The target is a Bacteroidota protein containing a 4'-phosphopantetheinyl transferase domain. The site on it spans helices, strands and loops, mixing charged and hydrophobic side chains.

Target sequence: MKQPVGKTKMPIPENIIIKDGIVGIFKMAESLEELEKRYIGLFHEVPPVDDFQHDRRKKEWLSVRLLIAELIGTDFSISYSGDGSPQLNHPDYHFISISHSAMYAAVYLHKNKKVGLDIESLNRKFSMIEKKYLSENELEQVNEHPVLRAVFWGAKEAVFKWAGREGVDFRKQIRIENVELDKSNNICAVFNHQSEQTINLQYRIFDGHVLVFTL

Starting 70-residue minibinder: MWDIDIEKKNGRLIFIADPADEPERTIREAIERLGRDPDVEVSRRPDGRVQMEGDDEEVFAVLEAIEELL

Predicted structure:
């Protein structure tokens, strides 16, 4: 099995295998009609997407299910808890995190522990809000670098999803250690809610996007 | 410029702005310029601040349009 190549040259990373976990990425290049046909062919049922007002939402819903089917087959279901977080029902994989951008859907499936994942376009503009999700020290580290802005946001989003907590203050409750884009794909975060917890993450950069996920 | 805050709740992004910046008008204008109906909720908080809530993609789309207007 090939090791991932360096972070700057891969157009789209292959599935990422972590102990007891899988991260997958799906490029949403197909039309809604094409995605619906693929769904019907795999699941043998009409996708329940008519209640969505927007085609983007329908494509996201379909793409996530098609991606999961590619990773672990069709014998699964997803329910949503009161806070909107997804819950996976499958014989082997019991935890899921889902993220999407305009062009990609991404999922993180895990057999036995909570996980968090986020995907971000590098074109997203964080300037209006960065002082509210970054501490002063983090602002200095990021120094208006667009890739670092996205990595820090993605890391805090992934921690938030991993924690499953309502009302998290990204600036005050999630601290990211130094990130050196040319040296390491590793992130160490500290989540402070009653007590401190250290969370390790990794990131990947591909096709103008950043993917961040908990280990 | 704007005195803002953010919150993350129930998987949604909440953008909060001071009424002194007249954010409701600018938000409405930004939404009109998008050329589509974004899935965001705009309301007033009990303390008088204006909030816009939605998933990240929708809130960021409106924020980018706001930034272009300012």
């Amino acid at each position: 099995m090939k090791q991932p190549v360096g972070k700057t040259k891969m157009p789209i990373p292959e599935n990422i295998i972590i102990k007891d976990g899988i991260v997958g990425i799906f490029k949403m290049a197909e039309s809604l009609e094409e995605l619906e046909k693929r769904y019907i062919g795999l699941f043998h049922e009409v996708p329940p997407v008519d209640d969505f007002q927007h085609d983007r939402r329908k494509k996201e819903w379909l793409s996530v299910r098609l991606l999961i089917a590619e990773l672990i087959g069709t014998d699964f279901s997803i329910s949503y808890s009161g806070d909107g977080s997804p819950q996976l029902n499958h014989p082997d994989y019991h935890f899921i995190s889902i993220s999407h951008s305009a062009m990609y859907a991404a999922v993180y499936l895990h057999k036995n522990k909570k996980v968090g994942l986020d995907i971000e376009s590098l074109n997203r503009k964080f300037s209006m809000i960065e002082k509210k999700y970054l501490s002063e020290n983090e602002l200095e580290q990021v120094n208006e670098h667009p890739v670092l802005r996205a990595v820090f946001w993605g890391a805090k989003e992934a921690v938030f999803k991993w924690a499953g907590r309502e009302g998290v203050d990204f600036r005050k409750q999630i601290r990211i250690e130094n990130v050196e884009l040319d040296k390491s794909n590793n992130i160490c975060a500290v989540f402070n809610h009653q007590s401190e917890q250290t969370i390790n993450l990794q990131y990947r950069i591909f096709d103008g996007h950043v993917l961040v996920f908990t280990l | 410029m704007w005195d803002i805050d953010i919150e993350k709740k129930n998987g949604r992004l909440i953008f909060i702005a001071d009424p002194a910046d007249e954010p409701e008008r600018t938000i409405r204008e930004a939404i009109e310029r998008l050329g589509r109906d974004p899935d965001v909720e705009v309301s007033r908080r009990p303390d008088g601040r204006v909030q816009m809530e939605g998933d990240d993609e929708e809130v960021f789309a409106v924020l980018e349009a706001i930034e272009e207007l300012l």

All structures and outcomes here are computed, with no measurement behind them. Each mutant carries substitutions in the binder and is compared with the current lead, initially the starting design.

## Mutant 1: I6V, L13I, E67Q

Binder Ile6, on strand 1, rests against target Ile129 and Lys132, and binder Leu13 grazes target Trp153. Binder Glu67 hydrogen-bonds to target Ser127 and touches Met128. The predicted binding outlook is negative.

Val6 loses target Lys132 and Gln67 loses target Met128, although Ile13 settles against target Trp153. Thinner packing may be responsible, but this mutant cannot separate the substitutions.

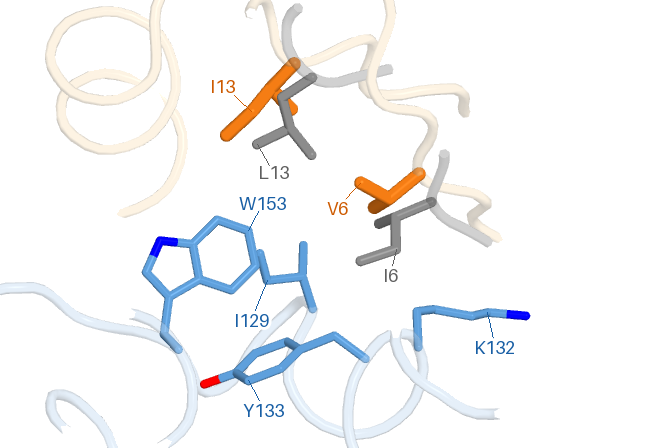
I6V and L13I, with old side chains gray, new ones orange, and target Ile129, Lys132, Tyr133 and Trp153 blue. Each close-up shows one of several predicted models, with close polar atoms joined by dashes; the text counts only contacts that most of the models share.

## Mutant 2: F60D

Binder Phe60, on helix 2, sits among target Arg124, Phe126, Ile129 and Trp153. The binder with F60D is predicted to be a far weaker hit than the current lead.

No reliable pose emerges. Presumably a small, charged carboxylate cannot replace a ring in these largely hydrophobic surroundings.

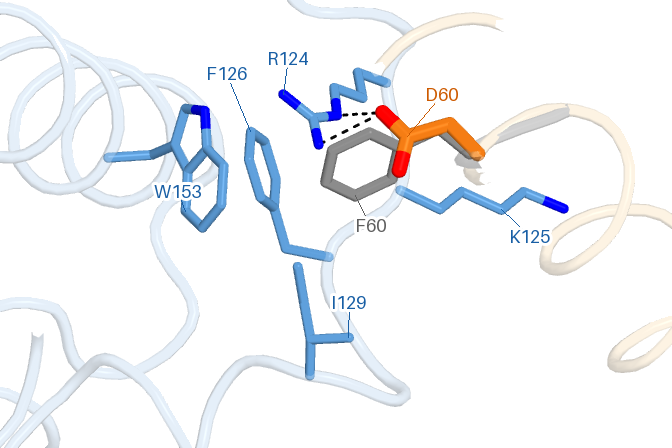
F60D beside target Arg124, Phe126, Ile129 and Trp153.

## Mutant 3: I6E

Glutamate replaces binder Ile6, which leans on target Ile129 and Lys132. In this variant, the binder's modelled hold is far weaker.

Its placement is uncertain, but the cost of putting a charge against target Ile129 probably outweighs any attraction to the lysine.

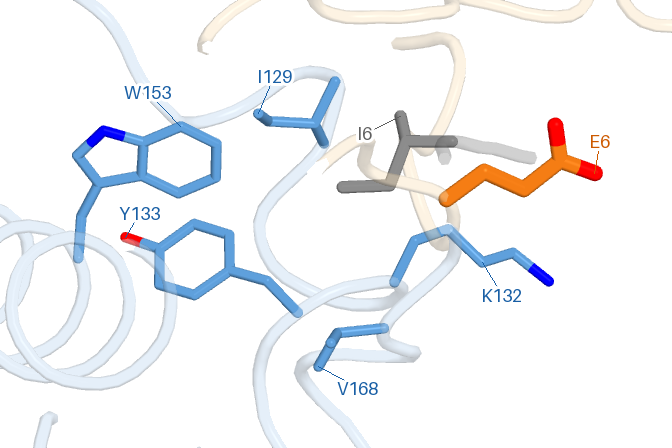
I6E laid onto the earlier design's pose, near target Ile129, Lys132 and Tyr133.

## Mutant 4: E64D

Binder Glu64, on helix 2, touches target Lys125 and hydrogen-bonds to its backbone. The computed outlook for E64D is about neutral, so the current lead stays.

Asp64 keeps both interactions and adds a salt bridge to target Arg124. Changes elsewhere, including binder Leu63 leaving target Met128, may offset that gain.

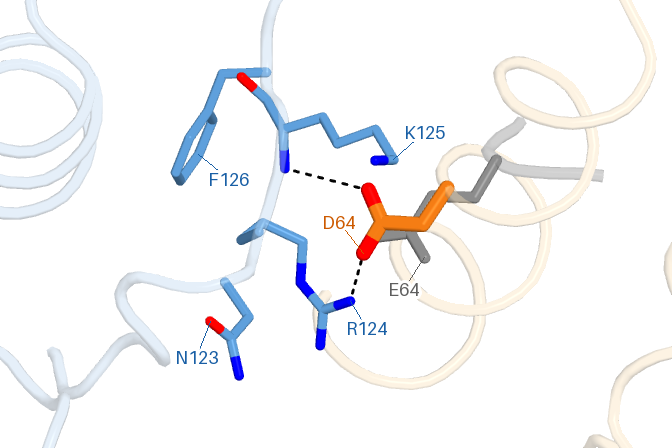
E64D beside target Arg124 and Lys125.

## Mutant 5: E67Y

Tyrosine replaces binder Glu67, the helix 2 partner of target Ser127 and Met128. This binder is expected to be a much weaker hit.

Tyr67 lies against target Lys125 and Met128 without the hydrogen bond, while binder Phe15 and Ile66 lose their hydrophobic contacts. The bulky ring may disturb how this target loop seats.

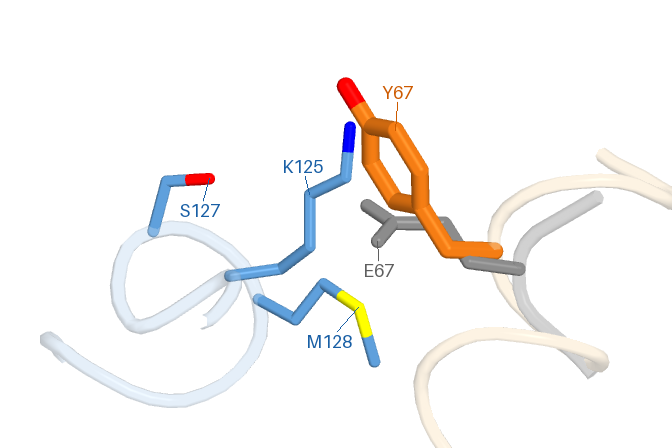
E67Y with target Lys125, Ser127 and Met128.

## Mutant 6: D37R, E57D, F60D

Binder Asp37, in a loop, skims target His54. Binder Glu57 forms a salt bridge with target Arg124, and binder Phe60 occupies its hydrophobic patch. With all three replaced, the predicted hold is weaker.

Arg37 remains peripheral, Asp57 pairs with target Arg56, and Asp60 pairs with target Arg124 but loses the ring's other partners, a likely source of the cost. The contacts do not clearly explain why F60D alone fares worse.

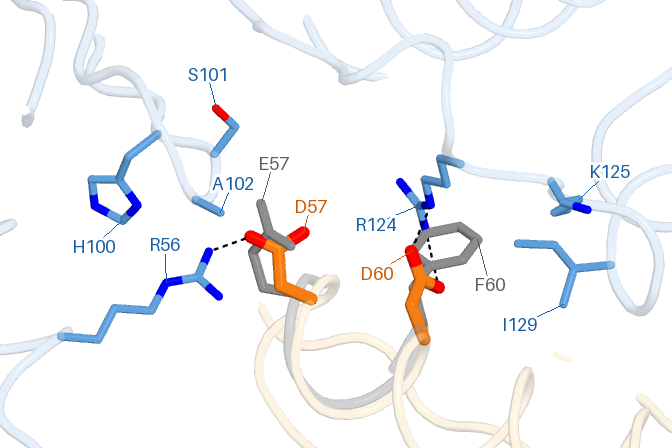
F60D and E57D near target Arg56, Arg124 and Ile129.

## Mutant 7: I6H, K9R, D39Q

Binder Ile6 contacts target Ile129 and Lys132, binder Lys9 has no consistent partner, and binder Asp39 pairs with target Arg57. The predicted binding outlook is strongly negative.

The complex cannot be modelled confidently. A more polar residue at binder position 6 or the loss of Asp39's salt bridge could each contribute.

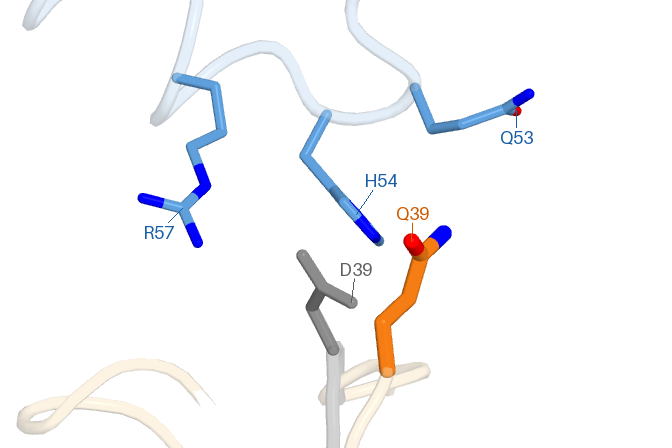
D39Q laid onto the earlier design's pose, near target Gln53, His54 and Arg57.

## Mutant 8: I6V

Binder Ile6, against target Ile129 and Lys132, is now shortened with no accompanying substitution. The result is a weaker predicted hit than the current lead.

Val6 keeps both partners, so the contacts alone do not explain the loss. Isoleucine's extra carbon may fill the space more snugly, which could also account for mutant 1.

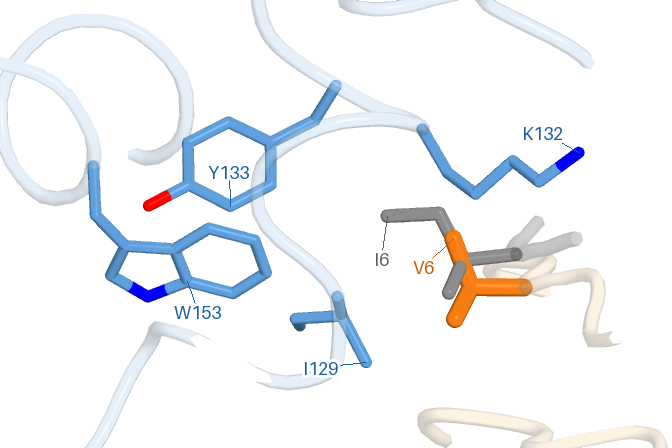
I6V beside target Ile129, Lys132, Tyr133 and Trp153.

## Mutant 9: E57R

This substitution reverses the charge of binder Glu57, which pairs with target Arg124 from helix 2. The binder's computed hold is much weaker.

The new arginine reaches target Glu60 and the Ser101 backbone but lies close to target Arg56, and binder Asp55 loses its salt bridges. Positive charge probably fits poorly among the target's arginines.

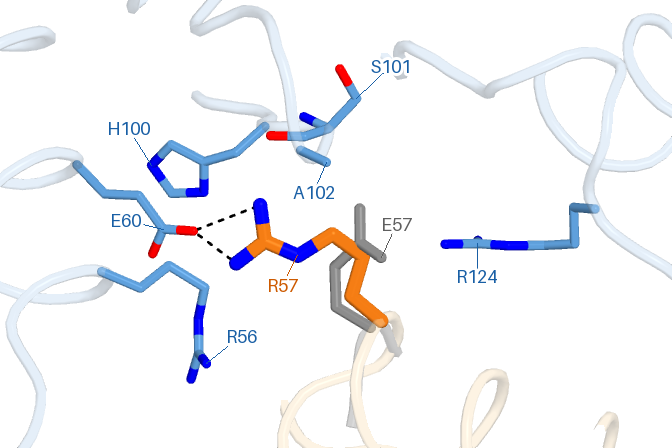
E57R among target Arg56, Glu60, Ser101 and Arg124.

## Mutant 10: E57D, E58Q, E64D

On helix 2, binder Glu57 and Glu58 form salt bridges with target Arg124 and Arg56 respectively, while binder Glu64 meets target Lys125. The predicted outlook is positive, and this mutant becomes the current lead.

Asp57 makes a backbone hydrogen bond with target Arg124, though it nears the like charge of target Glu60. Gln58 still rests on target Arg56, and Asp64 pairs with target Arg124. Binder Glu67 and Glu68 also gain contacts with target Lys125. A closer fit to this loop may explain the gain, but no single substitution can be credited, and E64D alone is about neutral.

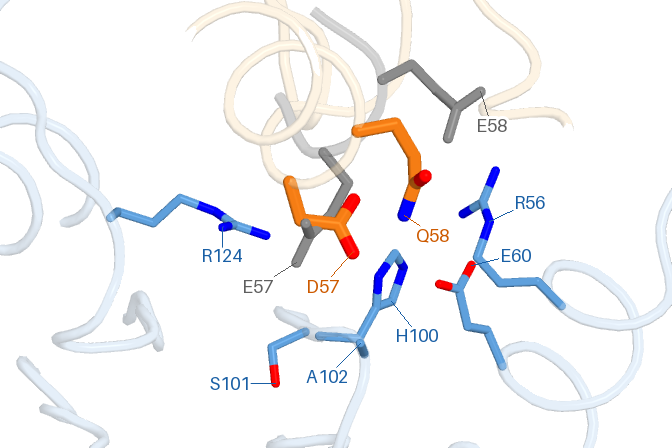
E57D and E58Q near target Arg56, Glu60 and Arg124.

## Mutant 11: D55Q

Binder Asp55, on strand 4, bridges target Arg56 and Arg57 while sitting near target Glu60. In the D55Q variant, the modelled hold is weaker.

Gln55 hydrogen-bonds to target Arg56 and Glu60 and touches Arg57. The salt bridges appear to be worth more than relief from the neighboring acid.

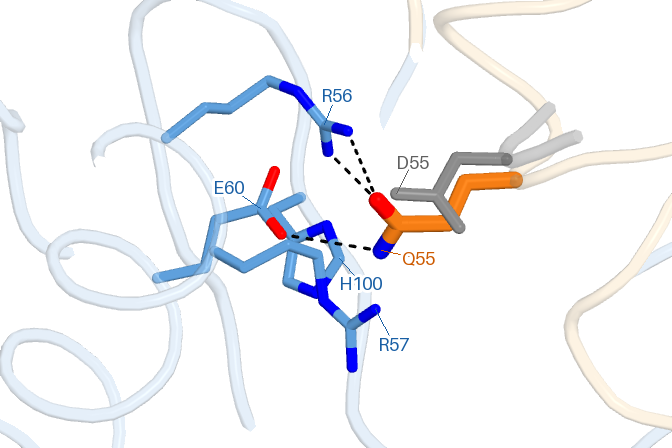
D55Q with target Arg56, Arg57 and Glu60.

## Mutant 12: D56N

Binder Asp56, on helix 2, lies near another acid, target Glu157. The binder with D56N is a stronger predicted hit and takes over as the current lead.

Asn56 hydrogen-bonds to that glutamate, and binder Asp57 gains a salt bridge to target Arg124. Removing charge repulsion with little change in shape is the likely benefit.

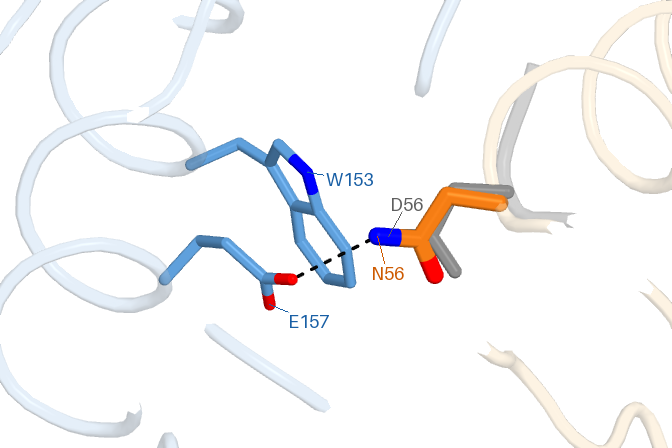
D56N beside target Trp153 and Glu157.

## Mutant 13: N10F

Binder Asn10, in a loop, touches target Gly84 and Ser85 in the current lead. The computed outlook for N10F is positive, and the substitution is carried forward.

Phe10 keeps those partners and extends to target Pro86 and Lys161. Elsewhere, binder Leu13 meets target Trp153 and binder Asp39 pairs with target Arg57. The ring probably helps by covering the nonpolar carbons of proline and lysine.

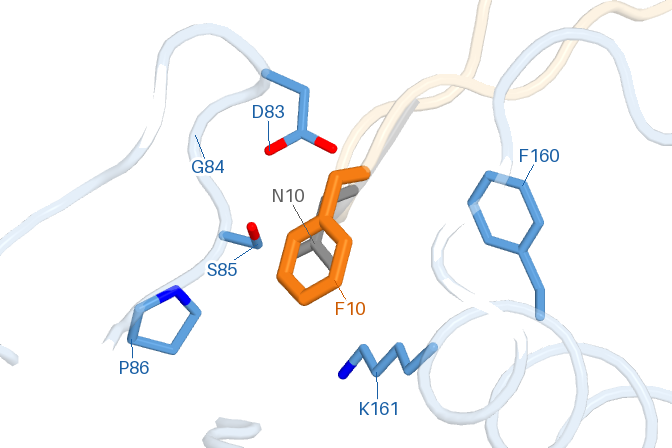
N10F with target Gly84, Ser85, Pro86 and Lys161.

## Mutant 14: F10L, D57N, F60Y

Binder Phe10 covers target Gly84 to Pro86 and Lys161. Binder Asp57 now only brushes target His100 to Ala102 and Arg124, while binder Phe60 retains its original partners. With these substitutions, the expected hold is far weaker.

Leu10 loses target Gly84 and Pro86. Asn57 hydrogen-bonds to the backbone of target His100, and Tyr60 to target Trp153 and Glu157. Reduced packing, a lost charge or the cost of burying a hydroxyl could outweigh these bonds, but none is tested separately.

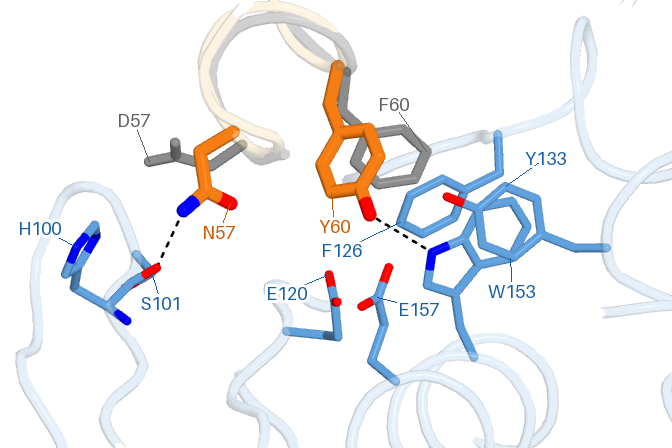
F60Y and D57N near target His100, Phe126, Trp153 and Glu157.

## Mutant 15: N56V

Valine replaces binder Asn56, the hydrogen-bond partner of target Glu157. This binder is predicted to be a comparable hit, so the current lead keeps asparagine.

Val56 rests against target Trp153 instead. Avoiding negative charge here seems to matter more than making that particular hydrogen bond.

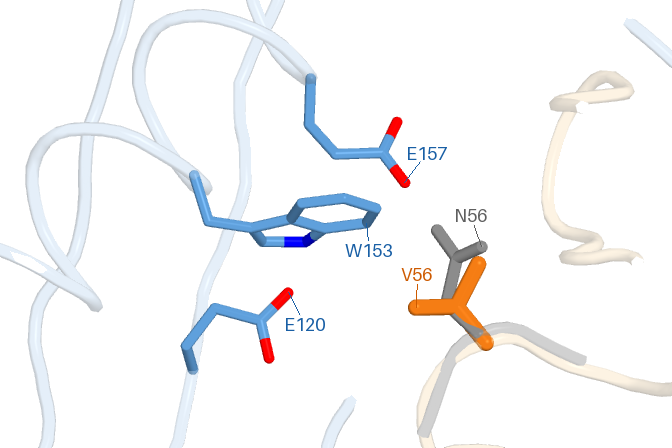
N56V beside target Glu120, Trp153 and Glu157.

## Mutant 16: F60W

Tryptophan replaces binder Phe60 amid target Arg124, Phe126, Ile129 and Trp153. The predicted binding outlook is negative.

Trp60 keeps those partners and adds target Tyr133, but binder Leu13 loses target Trp153, and binder Glu67 loses its bond to the backbone of target Met128. The larger ring may nudge its neighbors out of place.

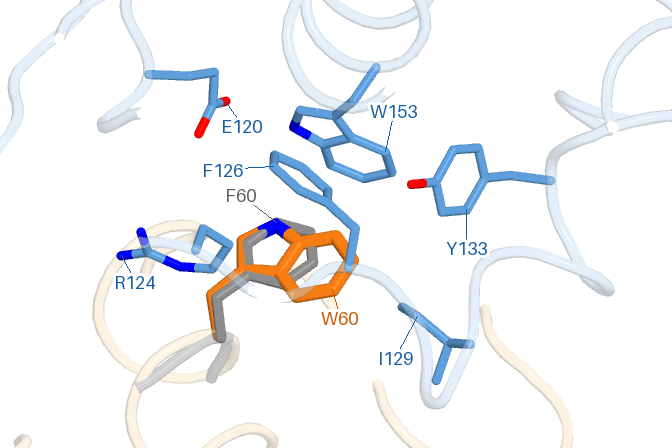
F60W among target Arg124, Phe126, Ile129, Tyr133 and Trp153.

## The resulting design

The best design is mutant 13, which carries N10F, D56N, E57D, E58Q and E64D. It has a confidently modelled interface and is predicted to bind far better than the start.

Final sequence: MWDIDIEKKFGRLIFIADPADEPERTIREAIERLGRDPDVEVSRRPDGRVQMEGDNDQVFAVLDAIEELL

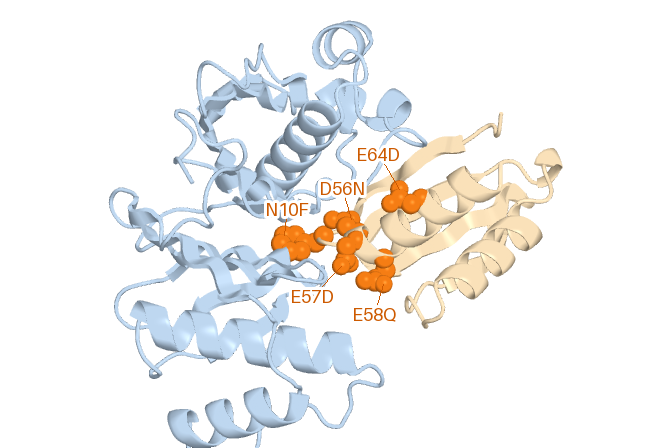
The final complex, with the target pale blue, the binder pale orange and side chains that differ from the start as orange spheres.

The predictions favor a closely fitted hydrophobic center, with isoleucine at binder position 6 and phenylalanine at 60, both against target Ile129. They also favor phenylalanine at binder position 10, reaching target Pro86 and Lys161.

Around these, they favor charges matched to their surroundings. Binder position 55 prefers an acid facing target Arg56 and Arg57, whereas position 56 prefers an uncharged residue, asparagine or valine, near target Glu157. Binder Asp57, Gln58 and Asp64 are supported as a group, with Glu67 retained against target Ser127 and Met128. In the binder, the predictions argue against shrinking or charging position 6, neutralizing 55, and placing arginine at 57, aspartate or tryptophan at 60, or tyrosine at 67.